User: What chemical problem does this site on a Bacteroidota VOC family protein pose for a nanobody?

Expert: The site is largely helical, with hydrophobic side chains scattered among charged and polar ones. A binder has to cover the former while finding partners for the latter. Every structure and binding outcome here is a prediction from a modeled interface, not a measurement.

User: Here are the sequences, numbered sequentially rather than by an antibody scheme.

Target: MSWNHSINWFEIPALNLERAFNFYNIVLGGHVRKGTFGNGDLVLFDVPFSTGEAVGGAIVVRPDLKPTTEGPVIYINTFDNIDECINRVSVAGGKVIVDKIDLGKFGYSAIIIDSEGNKIGLHQNTK

Starting nanobody, our first reference: QVQLQESGGGLVQPGGSLRLSCAASGRTGRPIISSWFRQAPGKEREFVAVADLSPGFLFYADSVQGRFTVSRDDAKNTVYLQMNSLKPEDTAVYYCAIGVKLRGGKYDVYWGQGTQVTVSS

This is the structural model for those sequences.
Amino acid sequence: MSWNHSINWFEIPALNLERAFNFYNIVLGGHVRKGTFGNGDLVLFDVPFSTGEAVGGAIVVRPDLKPTTEGPVIYINTFDNIDECINRVSVAGGKVIVDKIDLGKFGYSAIIIDSEGNKIGLHQNTK
Amino acid sequence: QVQLQESGGGLVQPGGSLRLSCAASGRTGRPIISSWFRQAPGKEREFVAVADLSPGFLFYADSVQGRFTVSRDDAKNTVYLQMNSLKPEDTAVYYCAIGVKLRGGKYDVYWGQGTQVTVSS
């Protein structure tokens, strides 16, 4: 059995769940959906996980989990569309703070501030 | 400095229609991506619609889906928001943003100053 994923789940805090949904839906060109967990609403990253091999995550509103630029940075998979994603950030209500960087064999990355105030990475593999 | 100016707002009865226009007050390039937001009194600015023509992405907020349509006139470098079946809840100041592609594939983004839409009998 191989250790194929270094994380199993991630959460991105939001102050306004609808605003965050619209932001990521615009920036990623889809790939998020509204959902529930228990009685609470959240936004799910809509990845194919039928085998349990895809890593999912959510955008959540919790009193003790605040948007920040001062912590771990999650790099969101942009497939082969990082340029389109970067170009949508501003019109979606966010800000690009580090423009696209060519990482050679590791692909491309950028750093943004999302609609909620989080520092978020964007990444595209070249492989 | 270039800014966008929205027009076409006003007072309309419930069920009525308006078409908002968004054109630059100075010189801009051809719009490639456009978006509309709105802000009602005492509420945060909320997303309404976005159209990205390269590579072709169109998305509307749930509250306006089926009633609002974005379009553009490339000859006039103008984008439009057609608002049909208007409701009192649509009362807000409407803002547009336009992204214009620069050399090197980056966008320059311009925001409008807003136009009032009031839906009341």

Quick sanity check on G to A at binder position 99: gain, loss, or wash?

Expert: A large predicted loss. This CDR3 glycine has no lasting target contact, yet the mutant cannot be placed reliably. Contacts don't explain it; perhaps the loop needs glycine's flexibility or small size.

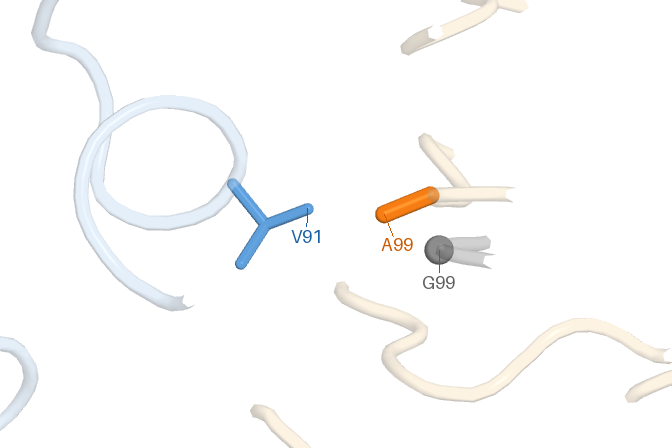
G to A at position 99 near target V91, with the old side chain gray, the new one orange and target residues blue. Only one of the repeated predictions is pictured each time, with dashes for its possible hydrogen bonds; the text follows the consensus of the predictions, so the two can differ.

User: Does P to T at position 55 improve complementarity?

Expert: Yes, predicted binding improves, and this becomes the reference. Both side chains rest against target E84, but binder I33 now also meets target N87, and binder D52 lies against its salt-bridge partner, target R88. Threonine may let CDR2 settle more closely.

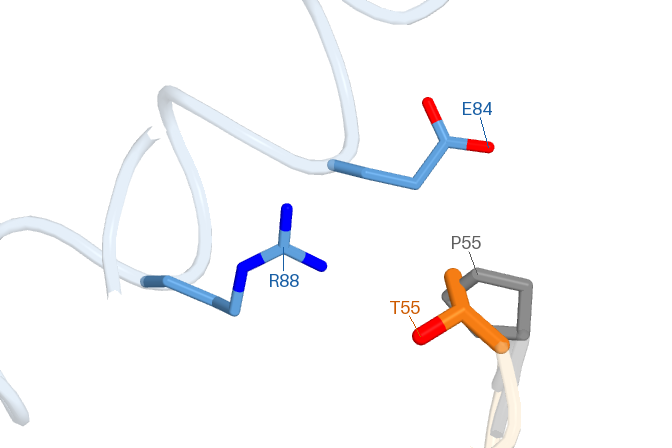
P to T at position 55, beside target E84 and R88.

User: Would G to A at position 99 compromise this new reference's hold?

Expert: Yes, severely, the prediction says. Again the glycine has no regular target partner and the mutant finds no dependable fit, so T55 offers no rescue.

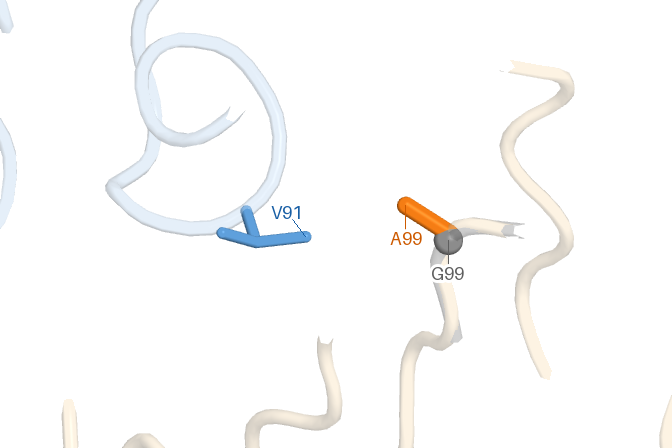
G to A at position 99 near target V91, with the mutant overlaid on the earlier design's pose.

User: I to V at position 33 with S to Y at position 35: gain, loss, or wash?

Expert: A heavy predicted loss, with no trustworthy placement. In the reference's CDR1, I33 contacts target N87 and V91, while S35 hydrogen-bonds to the V91 backbone. Tyrosine probably cannot reproduce that short-range bond, though either substitution could contribute.

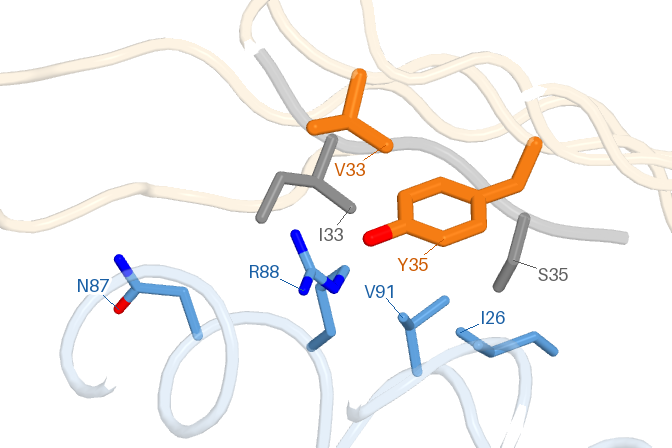
I to V at position 33 and S to Y at position 35, with target I26, N87, R88 and V91.

User: Do S to F at position 35 and T to S at position 55 improve the fit?

Expert: No, modeled binding worsens sharply and the pose becomes uncertain. Phenylalanine has no hydroxyl for the target's V91 backbone, and serine offers less surface to target E84. Their effects cannot be separated.

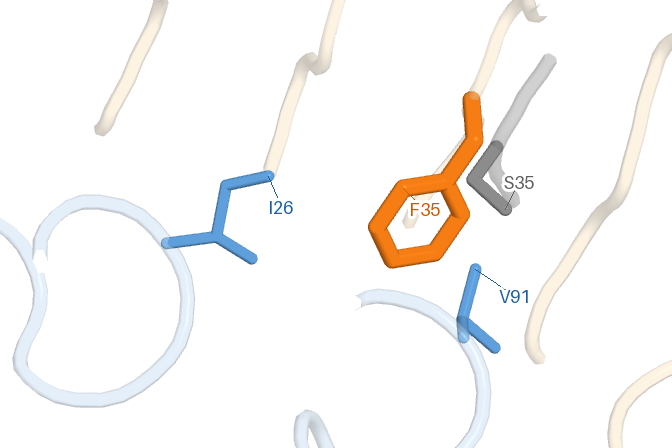
S to F at position 35, near target I26 and V91.

User: Would T to I at position 55 plus F to T at position 57 loosen the hold?

Expert: Yes, greatly, by prediction, and no convincing complex emerges. The reference's F57 lies over target I26 and G29, a patch threonine probably covers poorly. Isoleucine also removes a hydroxyl beside target E84.

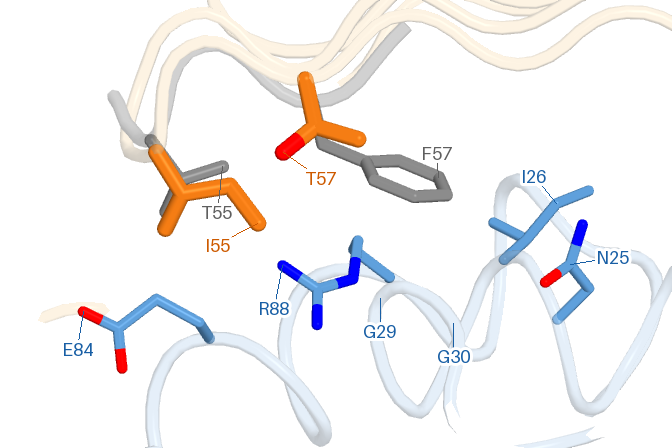
T to I at position 55 and F to T at position 57, with target I26, G29, E84 and R88.

User: Quick check on I to W at position 33 with F to T at position 57?

Expert: A large computed loss, without a reliable binding mode. The ring at binder position 57 is gone again, and tryptophan may crowd target N87 and V91, where isoleucine fits.

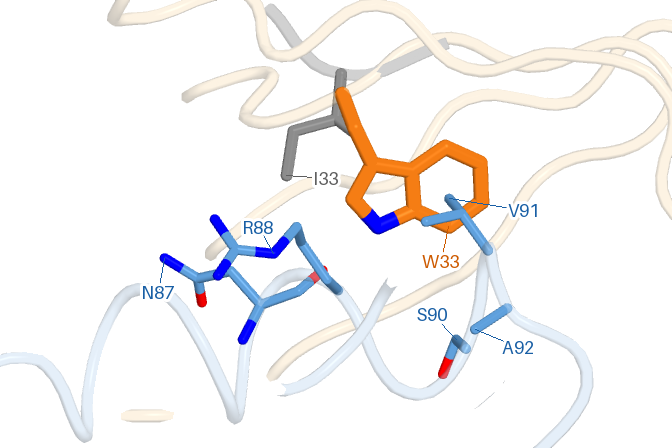
I to W at position 33 near target N87, R88 and V91, with the mutant overlaid on the earlier design's pose.

User: Does F to H at position 57 improve complementarity?

Expert: No, predicted binding is far worse, with no settled pose. Histidine keeps a ring but is smaller and more polar, which suggests target I26 and G29 want a broad hydrophobic face.

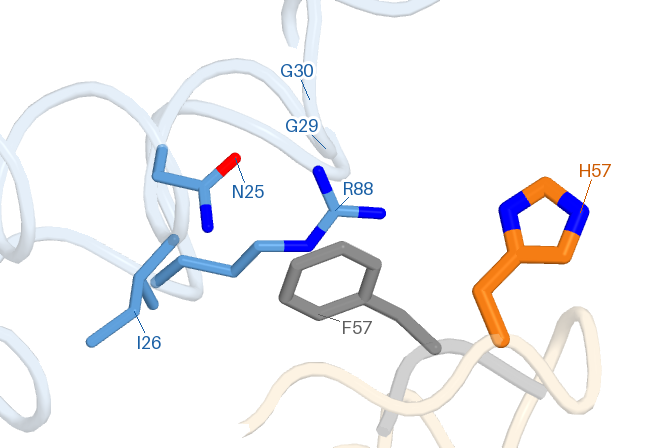
F to H at position 57, beside target I26, G29 and R88.

User: Would S to I at position 35 and T to D at position 55 compromise the hold?

Expert: Yes, a steep drop is expected, and the docking is doubtful. Isoleucine cannot supply the hydrogen bond to target V91, and aspartate puts negative charge beside target E84. Either could be responsible.

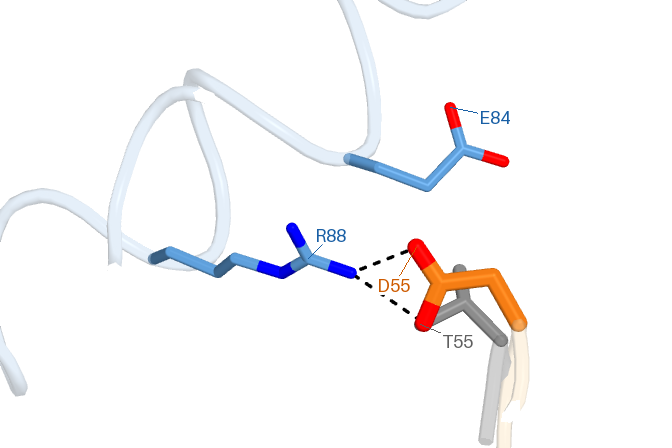
T to D at position 55, beside target E84 and R88.

User: S to Y at position 35 with G to S at position 105: gain, loss, or wash?

Expert: A large predicted loss, again with no credible placement. Binder G105 only grazes target N87. Every mutant so far that replaces S35 fares badly, making that the likelier cause, though this pair doesn't isolate it.

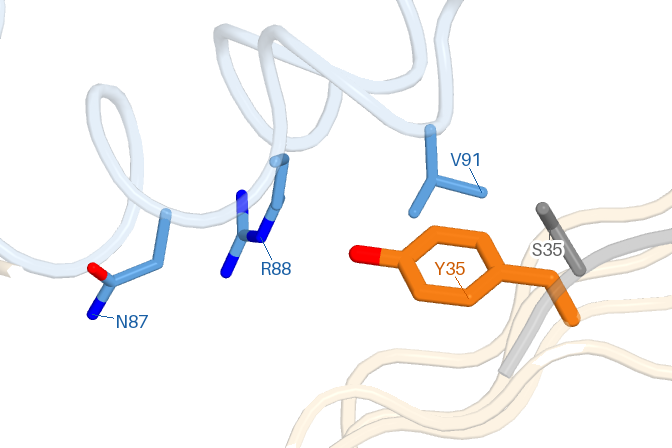
S to Y at position 35, with target N87, R88 and V91.

User: Does T to K at position 55 make a better match?

Expert: No, predicted binding worsens. Lysine keeps the contact with target E84 and adds a salt bridge to it, so the contacts don't explain the decline. Repulsion from nearby target R88, or the cost of ordering a long side chain, might outweigh the bridge.

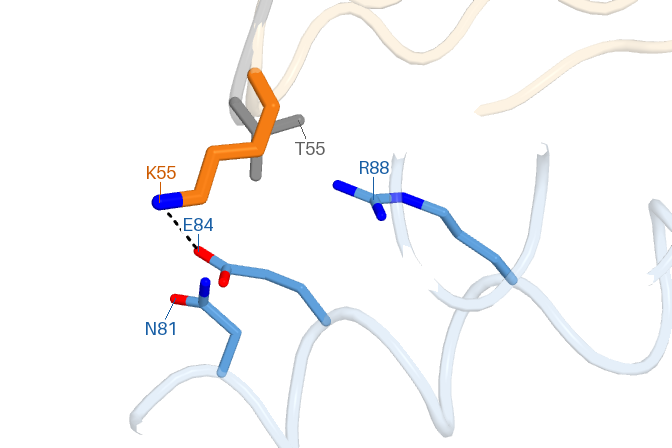
T to K at position 55, with target N81, E84 and R88.

User: Would I to V at position 33 and V to A at position 109 weaken the hold?

Expert: Unlikely; the modeled hold tightens, making this the reference. V33 keeps target V91 but leaves N87, and A109 only brushes target S90 and V91, which valine contacted fully. Binder A97 now reaches V91, and binder E44 and Y107 hydrogen-bond to target N16 and the N87 backbone, respectively. Binder F59 loses target F21, and binder K106 loses its salt bridge to target D99.

Smaller side chains may let the surfaces reseat, though neither substitution earns the credit alone. V33 is evidently tolerable, which points to tyrosine in their earlier pairing.

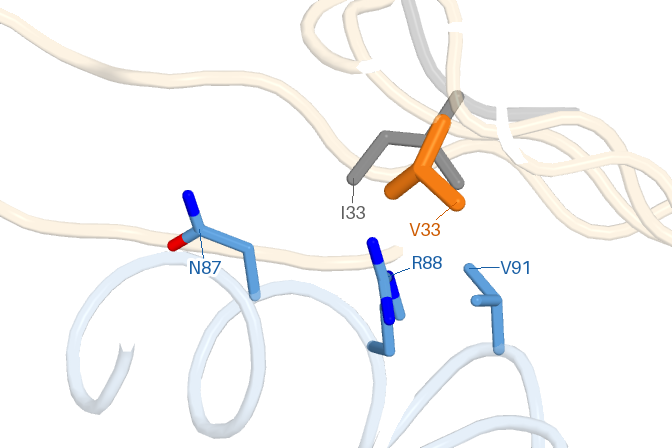
I to V at position 33, with target N87, R88 and V91.

User: Sanity check on S to P at position 35?

Expert: A large predicted loss. Proline still contacts target V91, but the backbone hydrogen bond disappears. Binder F37, E44 and A97 lose target A92, N16 and V91, respectively, and new contacts with target R88, F21 and I86 don't compensate. This single substitution supports a need for serine's hydroxyl, although proline may also distort the binder's backbone.

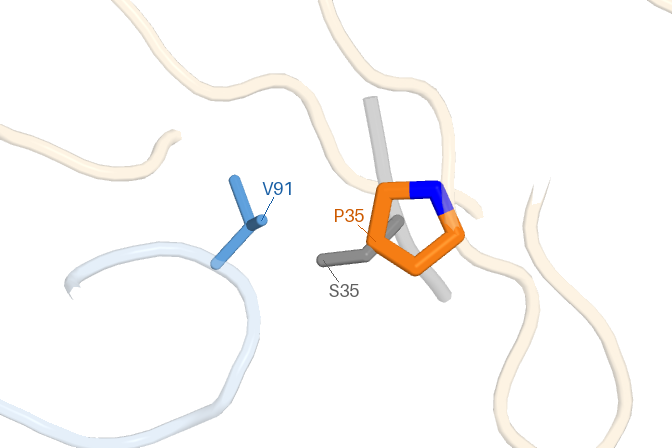
S to P at position 35, beside target V91.

User: Do T to V at position 55 and F to Q at position 59 improve complementarity?

Expert: No, computed binding falls steeply. In this reference, T55 touches target E84 and hydrogen-bonds to R88; valine, similarly shaped but without the hydroxyl, holds neither. Glutamine trades F59's coverage of target N22, N25 and I26 for a hydrogen bond to N25. Binder Y107 also loses its bond to the N87 backbone, and binder W111 leaves target V91. Both substitutions plausibly contribute.

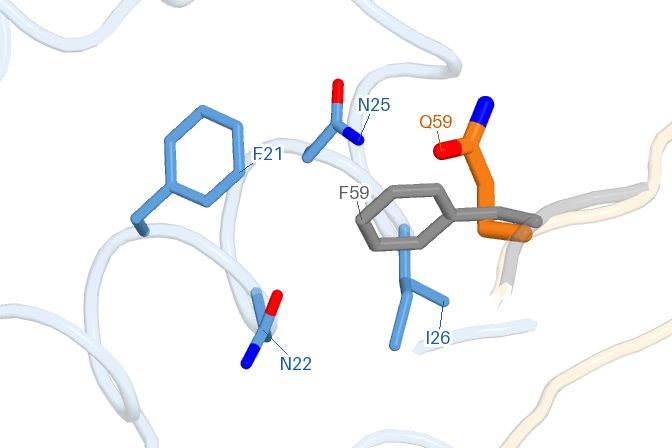
F to Q at position 59, with target F21, N22, N25 and I26.

User: Would G to L at position 29 with Y to R at position 107 compromise the hold?

Expert: Unlikely; it is predicted to tighten, and both carry into the reference. Binder position 29 makes no persistent target contact either way. Y107 touches target N87 and bonds to its backbone, whereas R107 forms salt bridges with target D83 and D99, hydrogen-bonds to N87 and the D83 backbone, and lies along I86 and N87. A long cation suits this acidic patch and probably drives the gain, though it is not tested alone.

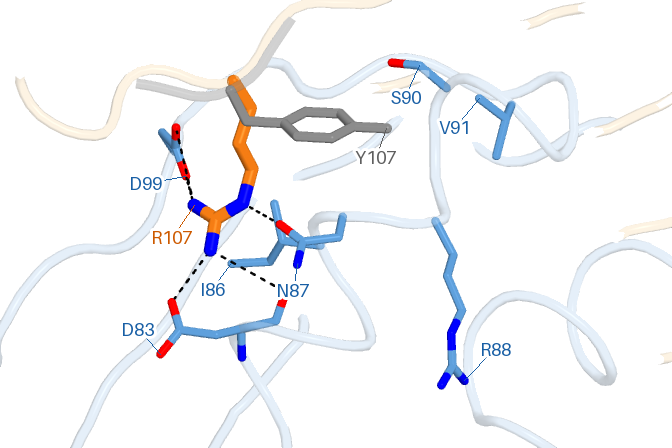
Y to R at position 107, with target D83, I86, N87 and D99.

User: D to H at position 52: gain, loss, or wash?

Expert: A large predicted loss, leaving the pose unresolved. Binder D52 nestles against target R88 and forms a salt bridge with it. Histidine lacks the negative charge, the likely reason.

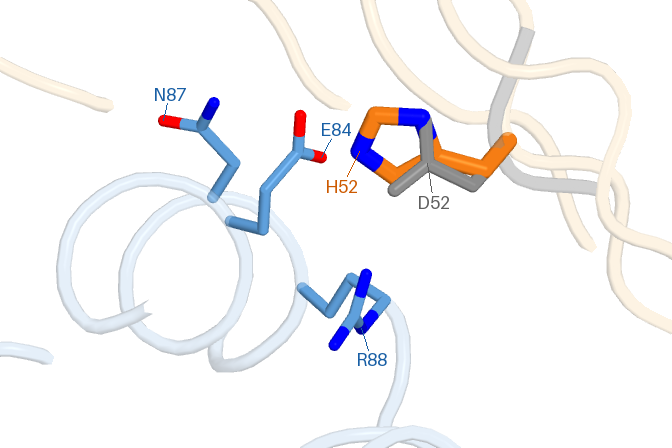
D to H at position 52, with target E84, N87 and R88.

User: Which design comes out best overall?

Expert: The one carrying L29, V33, T55, R107 and A109. Its predicted binding is far better than the start's, with a confidently modeled interface.

Final sequence: QVQLQESGGGLVQPGGSLRLSCAASGRTLRPIVSSWFRQAPGKEREFVAVADLSTGFLFYADSVQGRFTVSRDDAKNTVYLQMNSLKPEDTAVYYCAIGVKLRGGKRDAYWGQGTQVTVSS

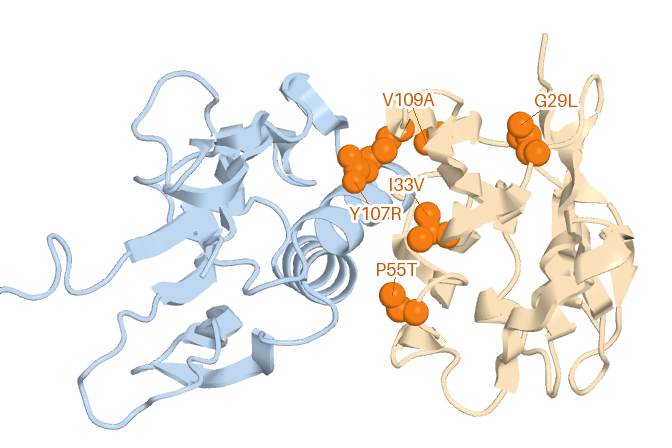
The final complex, with the target pale blue, the binder pale orange and side chains that differ from the start as orange spheres.

User: So what does this target want from a binder?

Expert: The predictions favor compact side chains around target V91: serine at binder position 35 for the backbone hydrogen bond, with V33 and A109 as a pair. They favor phenylalanines at 57 and 59, covering the target around G29 and I26. For the target's charges, they favor aspartate at 52 against R88, threonine at 55 by E84 and R88, and arginine at 107 reaching D83 and D99.

They disfavor replacing binder G99 with even alanine, removing the serine at 35 or the acid at 52, putting polar residues in place of those phenylalanines, and using lysine at 55, even though it adds a salt bridge.